# Fitting a Helical Minibinder to a Glyoxalase-Family Protein

A surface that mixes greasy side chains with acids, histidines and exposed backbone poses a problem of balance. A binder has to cover the nonpolar parts without cutting polar groups off from water and leaving them unpartnered. Here such a surface belonged to a glyoxalase/fosfomycin resistance/dioxygenase domain-containing protein, and the binder was a 67-residue chain that met it with two helices. Every structure and binding outcome described here was computed, not measured.

Target sequence: MAKLTTYISSGDARAQAEFYTNALGGEIHSVMTYGDHGDAPEELKDKVLHLNMTAAGVTFLMSDHSHEPLQPGNAIHINLEFATEEEAHDAFAKLGEGGQVTQPLIPAFWGALFGIVVDKYGIPWMITTEPKQPQE

Starting binder: SQAAKEEELLLLHMKHDGLAGLYRLYRRKYKNARGREEARKAAKMMRDLERAMREALRQIEELEAQN

Predicted starting complex, target first:
């Protein structure tokens, strides 16, 4: 049995993590830098080696990536299902700040809200609600 | 504890791998430098990265030797 954990390469992991805690609720639990645990070049000592956080009740891990330009791509989305439409709309609006909505958050044929947004860091998100129980 | 030792080893390996990636980046910057100042800065960074990588490897070896 394996566990899936989202690990995000970032250009500014502290700022991106703060953005997610503001957008989704949660907390940054720990930040370790290259300067922690001994020698590191002065220009890099404050770069994030490993950041651990919770957002929307889910663990996210991050590190600063600096050896190639980031290419988040469009093939993988982070999907969050919220218990209420109010939570889903709030998260969708906040994640979309400075980003791009590719599909508005509206009712889908299966009885839940569904929307797609790319945040300002280039991460694509799918936002949905729990399906309502069908009548009959 | 053994769990703390395993976590420290993981973090040291992550640090070494990150430093190695940055070393390769600055090697490319050195090769592509457009002037003497740019080349000098890249070379200094490469030396600093090599030193930090050696330190991380030494720490890994010391920790692994503690069986």
């Amino acid at each position: 049995m394996a566990k899936l954990t989202t690990y995000i390469s970032s250009g500014d992991a502290r700022a991106q993590a703060e953005f997610y805690t503001n957008a989704l609720g949660g907390e940054i639990h720990s930040v370790m830098t290259y300067g922690d645990h001994g020698d590191a070049p002065e220009e890099l000592k404050d770069k994030v080696l490993h950041l651990n956080m919770t957002a929307a009740g889910v663990t996210f891990l991050m590190s600063d990536h600096s050896h190639e330009p980031l290419q988040p791509g469009n093939a993988i989305h982070i999907n969050l299902e919220f218990a209420t439409e109010e939570e889903a709309h709030d998260a969708f609006a906040k994640l979309g700040e400075g980003g791009q909505v590719t599909q508005p958050l509206i009712p889908a044929f299966w009885g839940a809200l569904f929307g797609i947004v790319v945040d300002k860091y280039g991460i694509p998100w799918m936002i949905t609600t729990e399906p309502k129980q069908p009548q009959e | 504890s053994q769990a703390a030792k395993e976590e420290e080893l993981l973090l040291l390996h992550m640090k070494h791998d990150g430093l190695a990636g940055l070393y390769r980046l600055y090697r490319r910057k050195y090769k592509n430098a457009r002037g003497r100042e740019e080349a000098r800065k890249a070379a200094k960074m490469m030396r600093d990265l090599e030193r930090a990588m050696r330190e991380a490897l030494r720490q890994i070896e010391e920790l692994e030797a503690q069986n």

Each round made one swap in the running best, which at first was the starting binder. Only a swap predicted to improve binding was carried forward.

## The first helix and the edge of the site

Round 1 changed binder Gly21 to Asp in the first helix, where the glycine only grazed target His67. The swap was expected to leave binding as it was. The aspartate found no lasting partner, which probably explained its lack of effect.

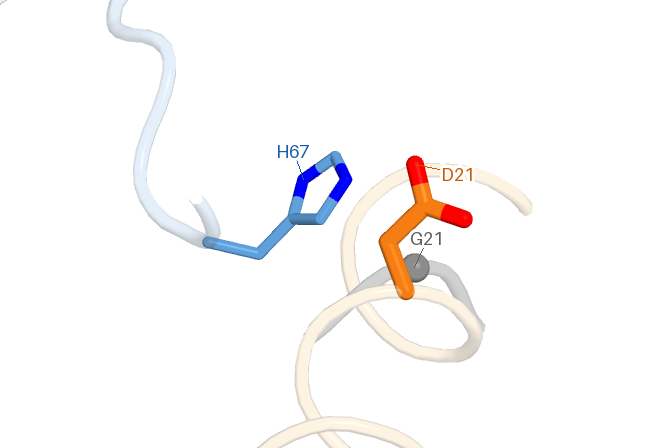
Gly21 to Asp near target His67, with the old residue in gray, the new side chain in orange and the target in blue. Dashes in these pictures mark polar contacts in a single prediction; some don't hold up in repeat predictions, and the text doesn't count them.

Round 2 changed binder Arg36 to Glu, at a second-helix position with no regular contact with the target. Predicted binding held. The glutamate also stayed clear of the target. Farther along, binder Glu55 gained a hydrogen bond to the backbone of target Asp39, but the closeness of their negative charges may have offset it.

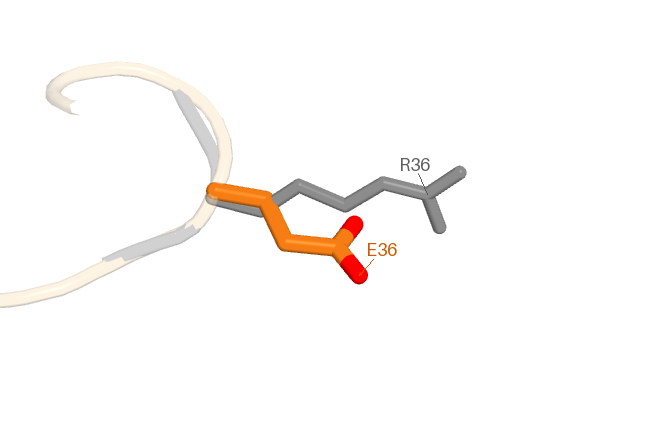
Arg36 to Glu, with the old binder laid onto the new pose and no target residue near enough to draw.

Round 3 changed binder Leu11 to Ile in the first helix, where the leucine lay against target Met32. Following the swap, the target was predicted to be bound about as well as by the running best. Isoleucine reached target Met32, His37 and Leu49, but binder Met14, Leu25 and Gln59 lost their contacts with target His50, His67 and His37, respectively. The gains and losses apparently cancelled.

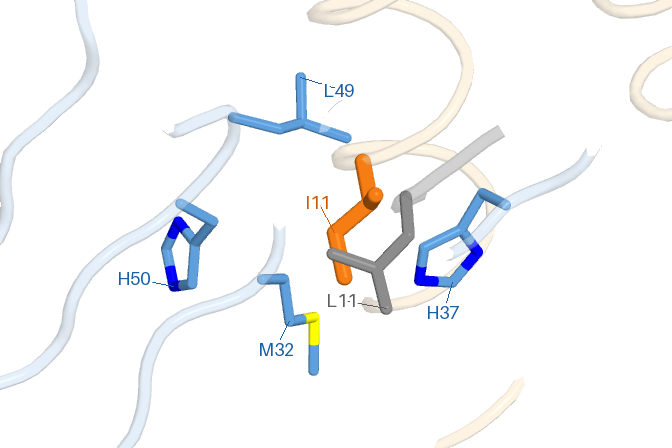
Leu11 to Ile among target Met32, His37, Leu49 and His50.

## The second helix against target Asp39 and Pro41

Round 4 changed binder Arg51 to Lys, replacing the partner of target Asp39 in a salt bridge. With this swap made, modelled binding was comparable. Lysine kept the positive charge but hardly reached the aspartate, suggesting that a close salt bridge was dispensable.

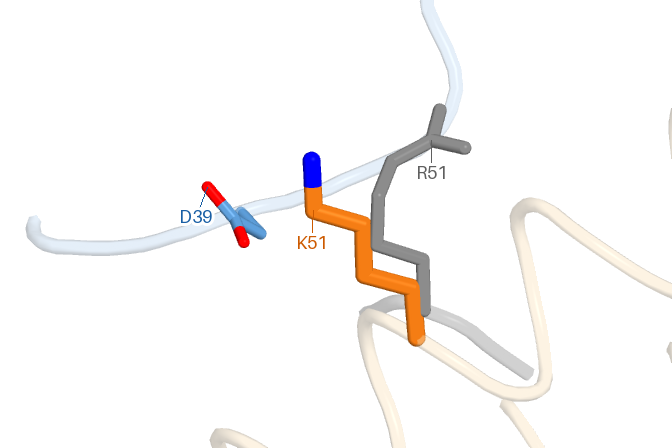
Arg51 to Lys beside target Asp39.

Round 5 changed binder Leu49 to Phe, where the leucine rested on target Pro41. With phenylalanine introduced, the computed affinity fell. The complex could not be modelled reliably, so no new contacts could be assigned. Possibly the larger, rigid ring did not fit the space that leucine had filled.

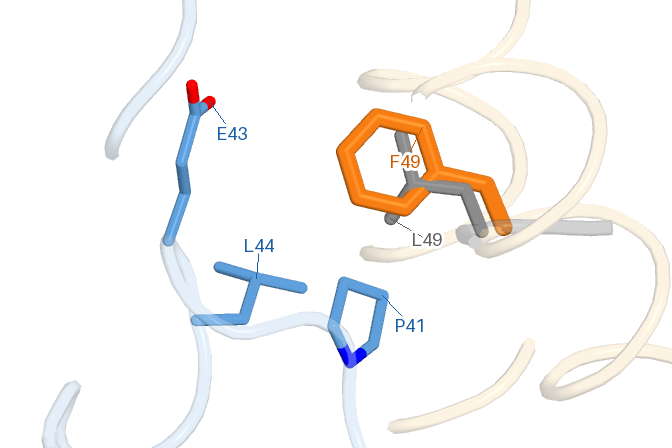
Binder Leu49 to Phe, with target Pro41, Glu43 and Leu44.

## The rim at target His67 and the binder's loop

Round 6 changed binder Leu25 to His, at a first-helix position that leaned on target His67. In this variant, the interaction was predicted to be unaffected. The histidine preserved that contact and added a hydrogen bond to the backbone of His67. An exposed hydrogen bond often just replaces one to water, which may be why it brought no gain.

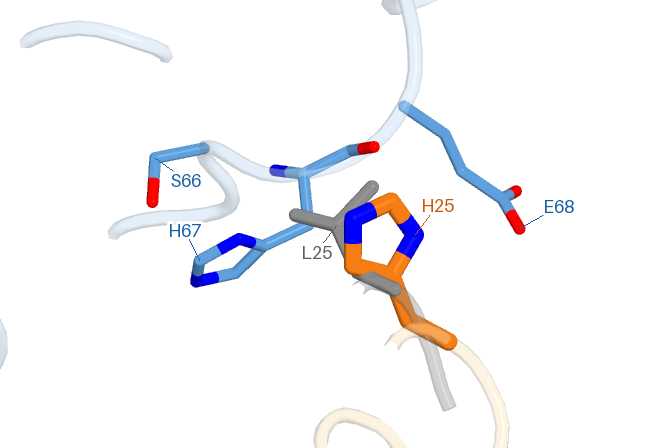
Leu25 to His alongside target Ser66, His67 and Glu68.

Round 7 changed binder Arg34 to Lys in the loop between the helices, where arginine had no steady target partner. The swap was expected to leave binding unchanged. Lysine had no partner either. Elsewhere, binder Ala52 lost touch with target Asp39, while binder Glu55 met target Gly38 and bonded to the Asp39 backbone, again bringing like charges together.

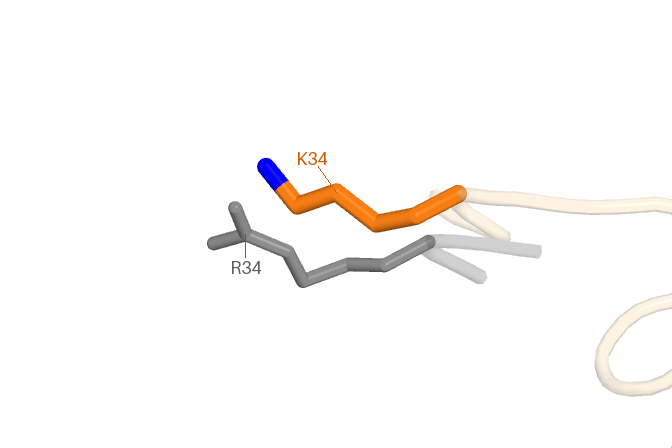
Arg34 to Lys, with no target residue close enough to show.

Round 8 changed binder Leu25 to Gln, returning to the leucine on target His67. Computed binding held. Glutamine only brushed target Ser66, His67 and Glu68, and binder Ala52 slipped off target Asp39. Since leucine, histidine and glutamine served about equally, packing at position 25 probably contributed little.

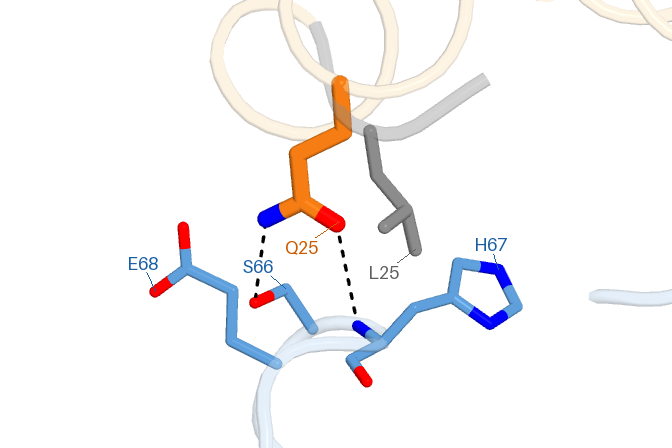
Leu25 to Gln beside target Ser66, His67 and Glu68.

## Along the target loop from Tyr34 to Pro41

Round 9 changed binder Glu8 to Ser early in the first helix, where the glutamate was hydrogen-bonded to target His37. After the swap, the target was predicted to be held about as well as before. The short serine made no persistent contact, so the original bond appeared to be worth little.

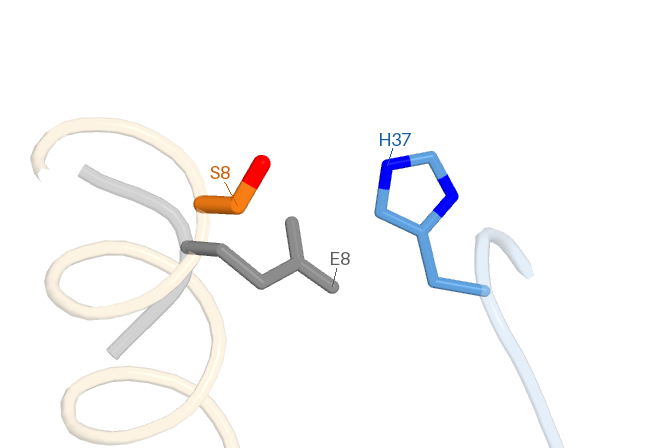
Glu8 to Ser near target His37.

Round 10 changed binder Leu19 to Arg in the middle of the first helix, where leucine sat against target Tyr34. Once this swap was made, predicted binding was far poorer. No dependable model of the complex emerged. A plausible reason was that a long, charged side chain had entered a close nonpolar contact, where it would be crowded and stripped of water.

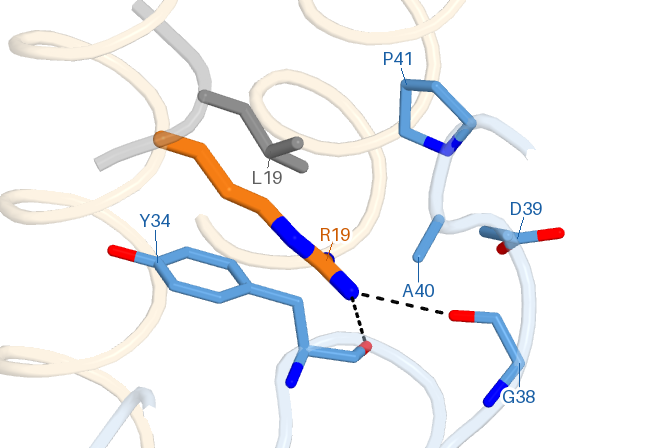
Leu19 to Arg, with target Tyr34 and the stretch from Gly38 to Pro41.

Round 11 changed binder Asp48 to Glu in the second helix, where the aspartate touched target Pro41. With glutamate introduced, the modelled affinity held steady. The longer acid still touched Pro41 but approached the like charge of target Glu43, and binder Ala52 lost its contact with target Asp39. Neither change seemed costly, and the starting binder remained the running best.

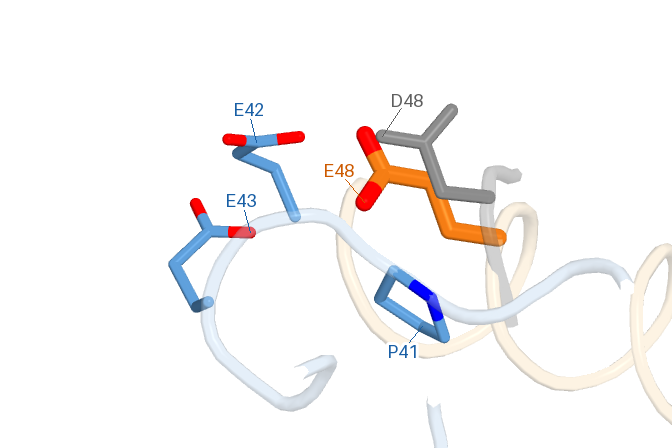
Asp48 to Glu next to target Pro41, Glu42 and Glu43.

Round 12 changed binder Glu8 to Met, again replacing the side chain bonded to target His37. In this variant, the interaction was predicted to be favoured, and Met8 was carried forward. Methionine lay against the histidine. Serine had shown no benefit from simply removing the acid, so the gain probably came from a flexible, nonpolar chain long enough to reach the ring.

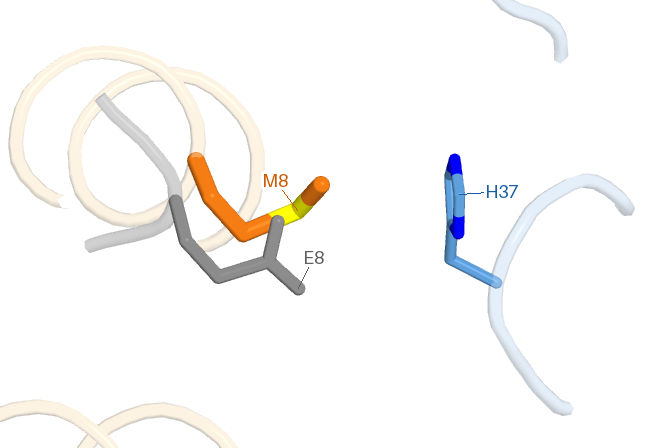
Glu8 to Met beside target His37.

## The first helix near target Leu44, Ser66 and His50

Round 13 changed binder Leu22 to Tyr. In the running best, this leucine touched target Leu44 and His67. The swap was expected to improve binding greatly, and Tyr22 joined Met8 in the running best.

Tyrosine retained those contacts and added a hydrogen bond to target Ser66. Elsewhere, binder Arg28 bonded to the backbone of target His67, and binder Met45 settled against target Leu44. The likely advantage was that one side chain did two jobs, its ring covering nonpolar surface while holding a hydroxyl beside a polar partner.

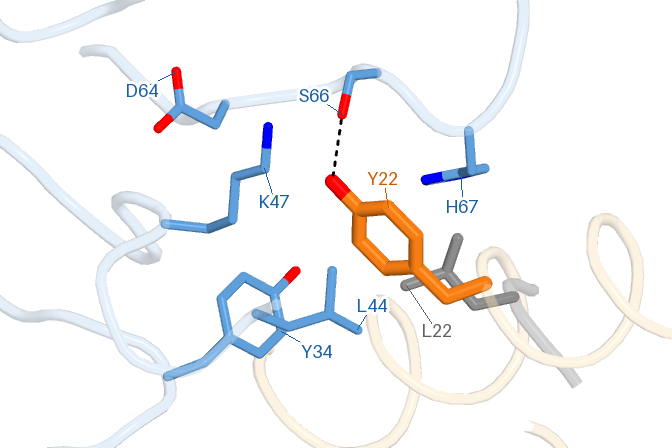
Leu22 to Tyr among target Tyr34, Leu44, Lys47, Asp64, Ser66 and His67.

Round 14 changed binder Leu10 to Met, where leucine made no sustained contact with the target. Predicted binding held, so leucine stayed. Methionine merely skimmed target His50. The bond from binder Arg28 to target His67 disappeared without evident cost, suggesting that it had mattered little in the previous round.

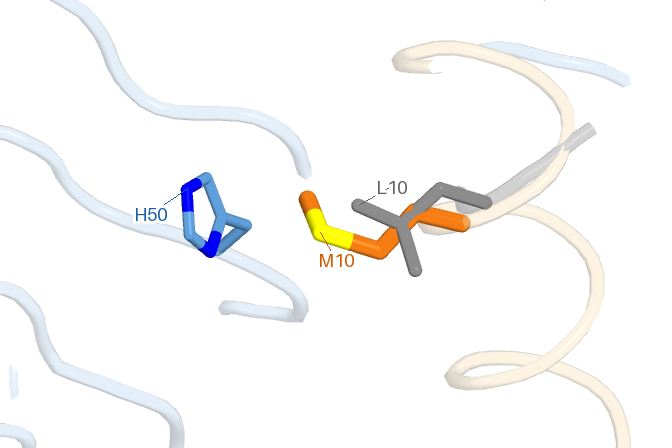
Leu10 to Met near target His50.

## Around the target acids Asp39 and Glu43

Round 15 changed binder Glu55 to Asp in the second helix. In the running best, the glutamate lay against target Gly38 and Asp39 and bonded to the Asp39 backbone, with the acids close together. With aspartate introduced, the computed affinity rose, and Asp55 was carried forward.

The shorter side chain gave up Gly38 but kept the hydrogen bond and the packing at Asp39, and the like charges were no longer close. Reduced repulsion was the probable source of the gain.

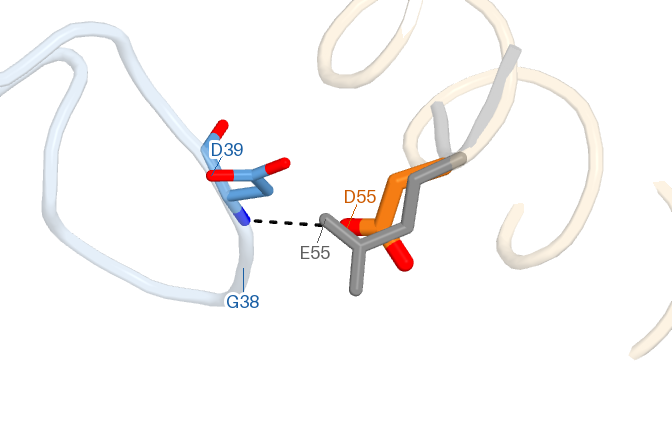
Glu55 to Asp beside target Gly38 and Asp39.

Round 16 changed binder Ala52 to Asn, one helical turn away, where the alanine nestled against target Asp39. In this variant, the interaction was predicted to be strongly disfavoured. Asparagine met target Ala40 instead. Binder Asp48 came off target Pro41, and binder Asp55 lost both its bond and its packing at Asp39. The extra bulk seemed to push the target loop away from the helix.

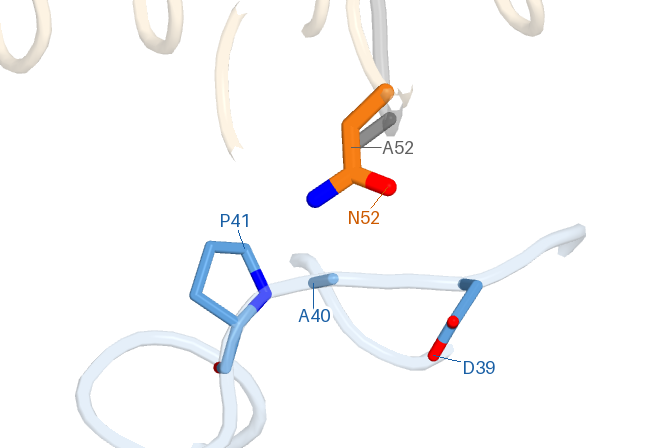
Ala52 to Asn, with target Asp39, Ala40 and Pro41.

Round 17 changed binder Arg51 to Tyr, revisiting the salt bridge with target Asp39. With this swap made, modelled binding was poorer. Tyrosine rested against Asp39, and binder Asp55 now sat close to that like charge. Lysine had earlier given up the bridge without penalty, so the loss of positive charge between the acids, or the bulk of the ring, was a likelier cause. The comparison was imperfect, because lysine had been tried before Asp55 was in place.

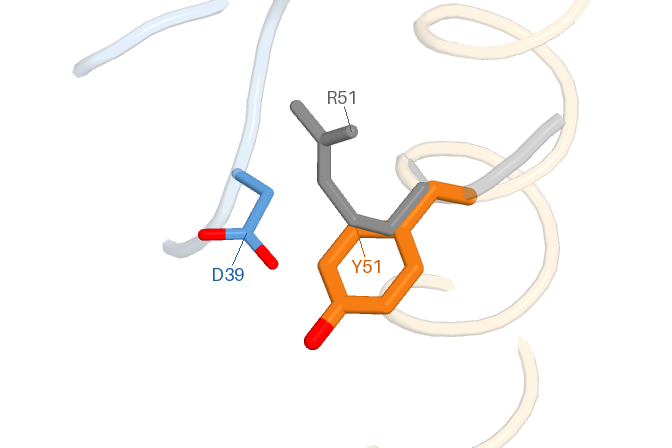
Arg51 to Tyr next to target Asp39.

Round 18 changed binder Tyr26 to Ala in the first helix, where the tyrosine made only glancing contact with target Glu43. Following the swap, the target was predicted to be bound about as well as by the running best, and tyrosine stayed. Alanine did not engage the target, and binder Met45 lost touch with target Leu44. Both lost contacts appeared to be minor.

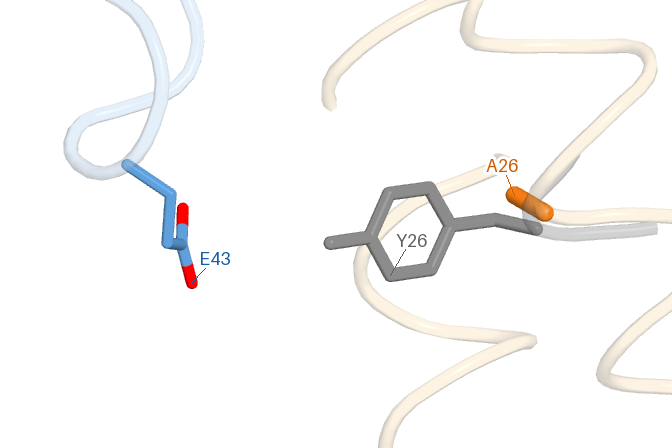
Tyr26 to Ala near target Glu43.

## What the target wants from a binder

The best design overall combined Glu8 to Met, Leu22 to Tyr and Glu55 to Asp, and was predicted to bind far better than the start, with a confidently modelled interface.

Final binder: SQAAKEEMLLLLHMKHDGLAGYYRLYRRKYKNARGREEARKAAKMMRDLERAMRDALRQIEELEAQN

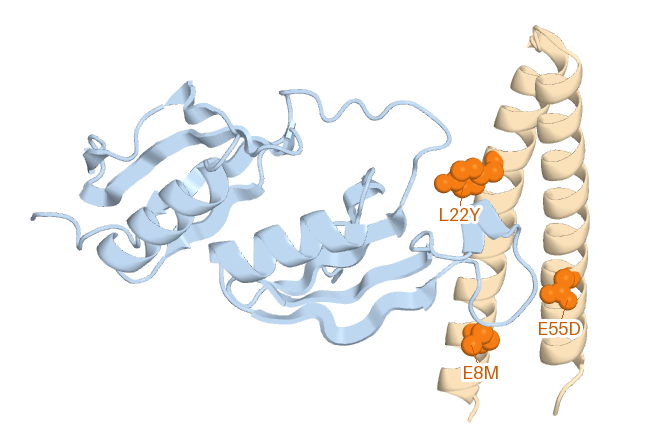
The whole final complex, with the target in pale blue, the binder in pale orange and the side chains that differ from the start as orange spheres.

On the binder's first helix, the predictions favoured methionine at position 8 against target His37, leucine at 19 against target Tyr34, and tyrosine at 22, lying on target Leu44 and His67 while bonding to Ser66. Position 11 accepted leucine or isoleucine against target Met32. Binder Met14 touched target Tyr7 and His50, and binder Lys15 bonded to the backbone of target Tyr34 and Asp39, although neither was varied.

On the second helix, the predictions favoured a close fit to the target loop: leucine at 49 on target Pro41 and, around target Asp39, a positive side chain at 51, a small alanine at 52 and a short aspartate at 55. Either acid served at 48. Binder Met45 and Gln59, also never varied, flanked this patch.

The swaps to avoid, by prediction, were arginine at 19, phenylalanine at 49, tyrosine at 51 and asparagine at 52, all of which added bulk and altered the chemistry facing the target loop. Those tried at binder positions 10, 21, 25, 26, 34 and 36 made little computed difference. Overall, the predictions favoured side chains sized to that loop, with hydrogen bonds that did not force like charges together.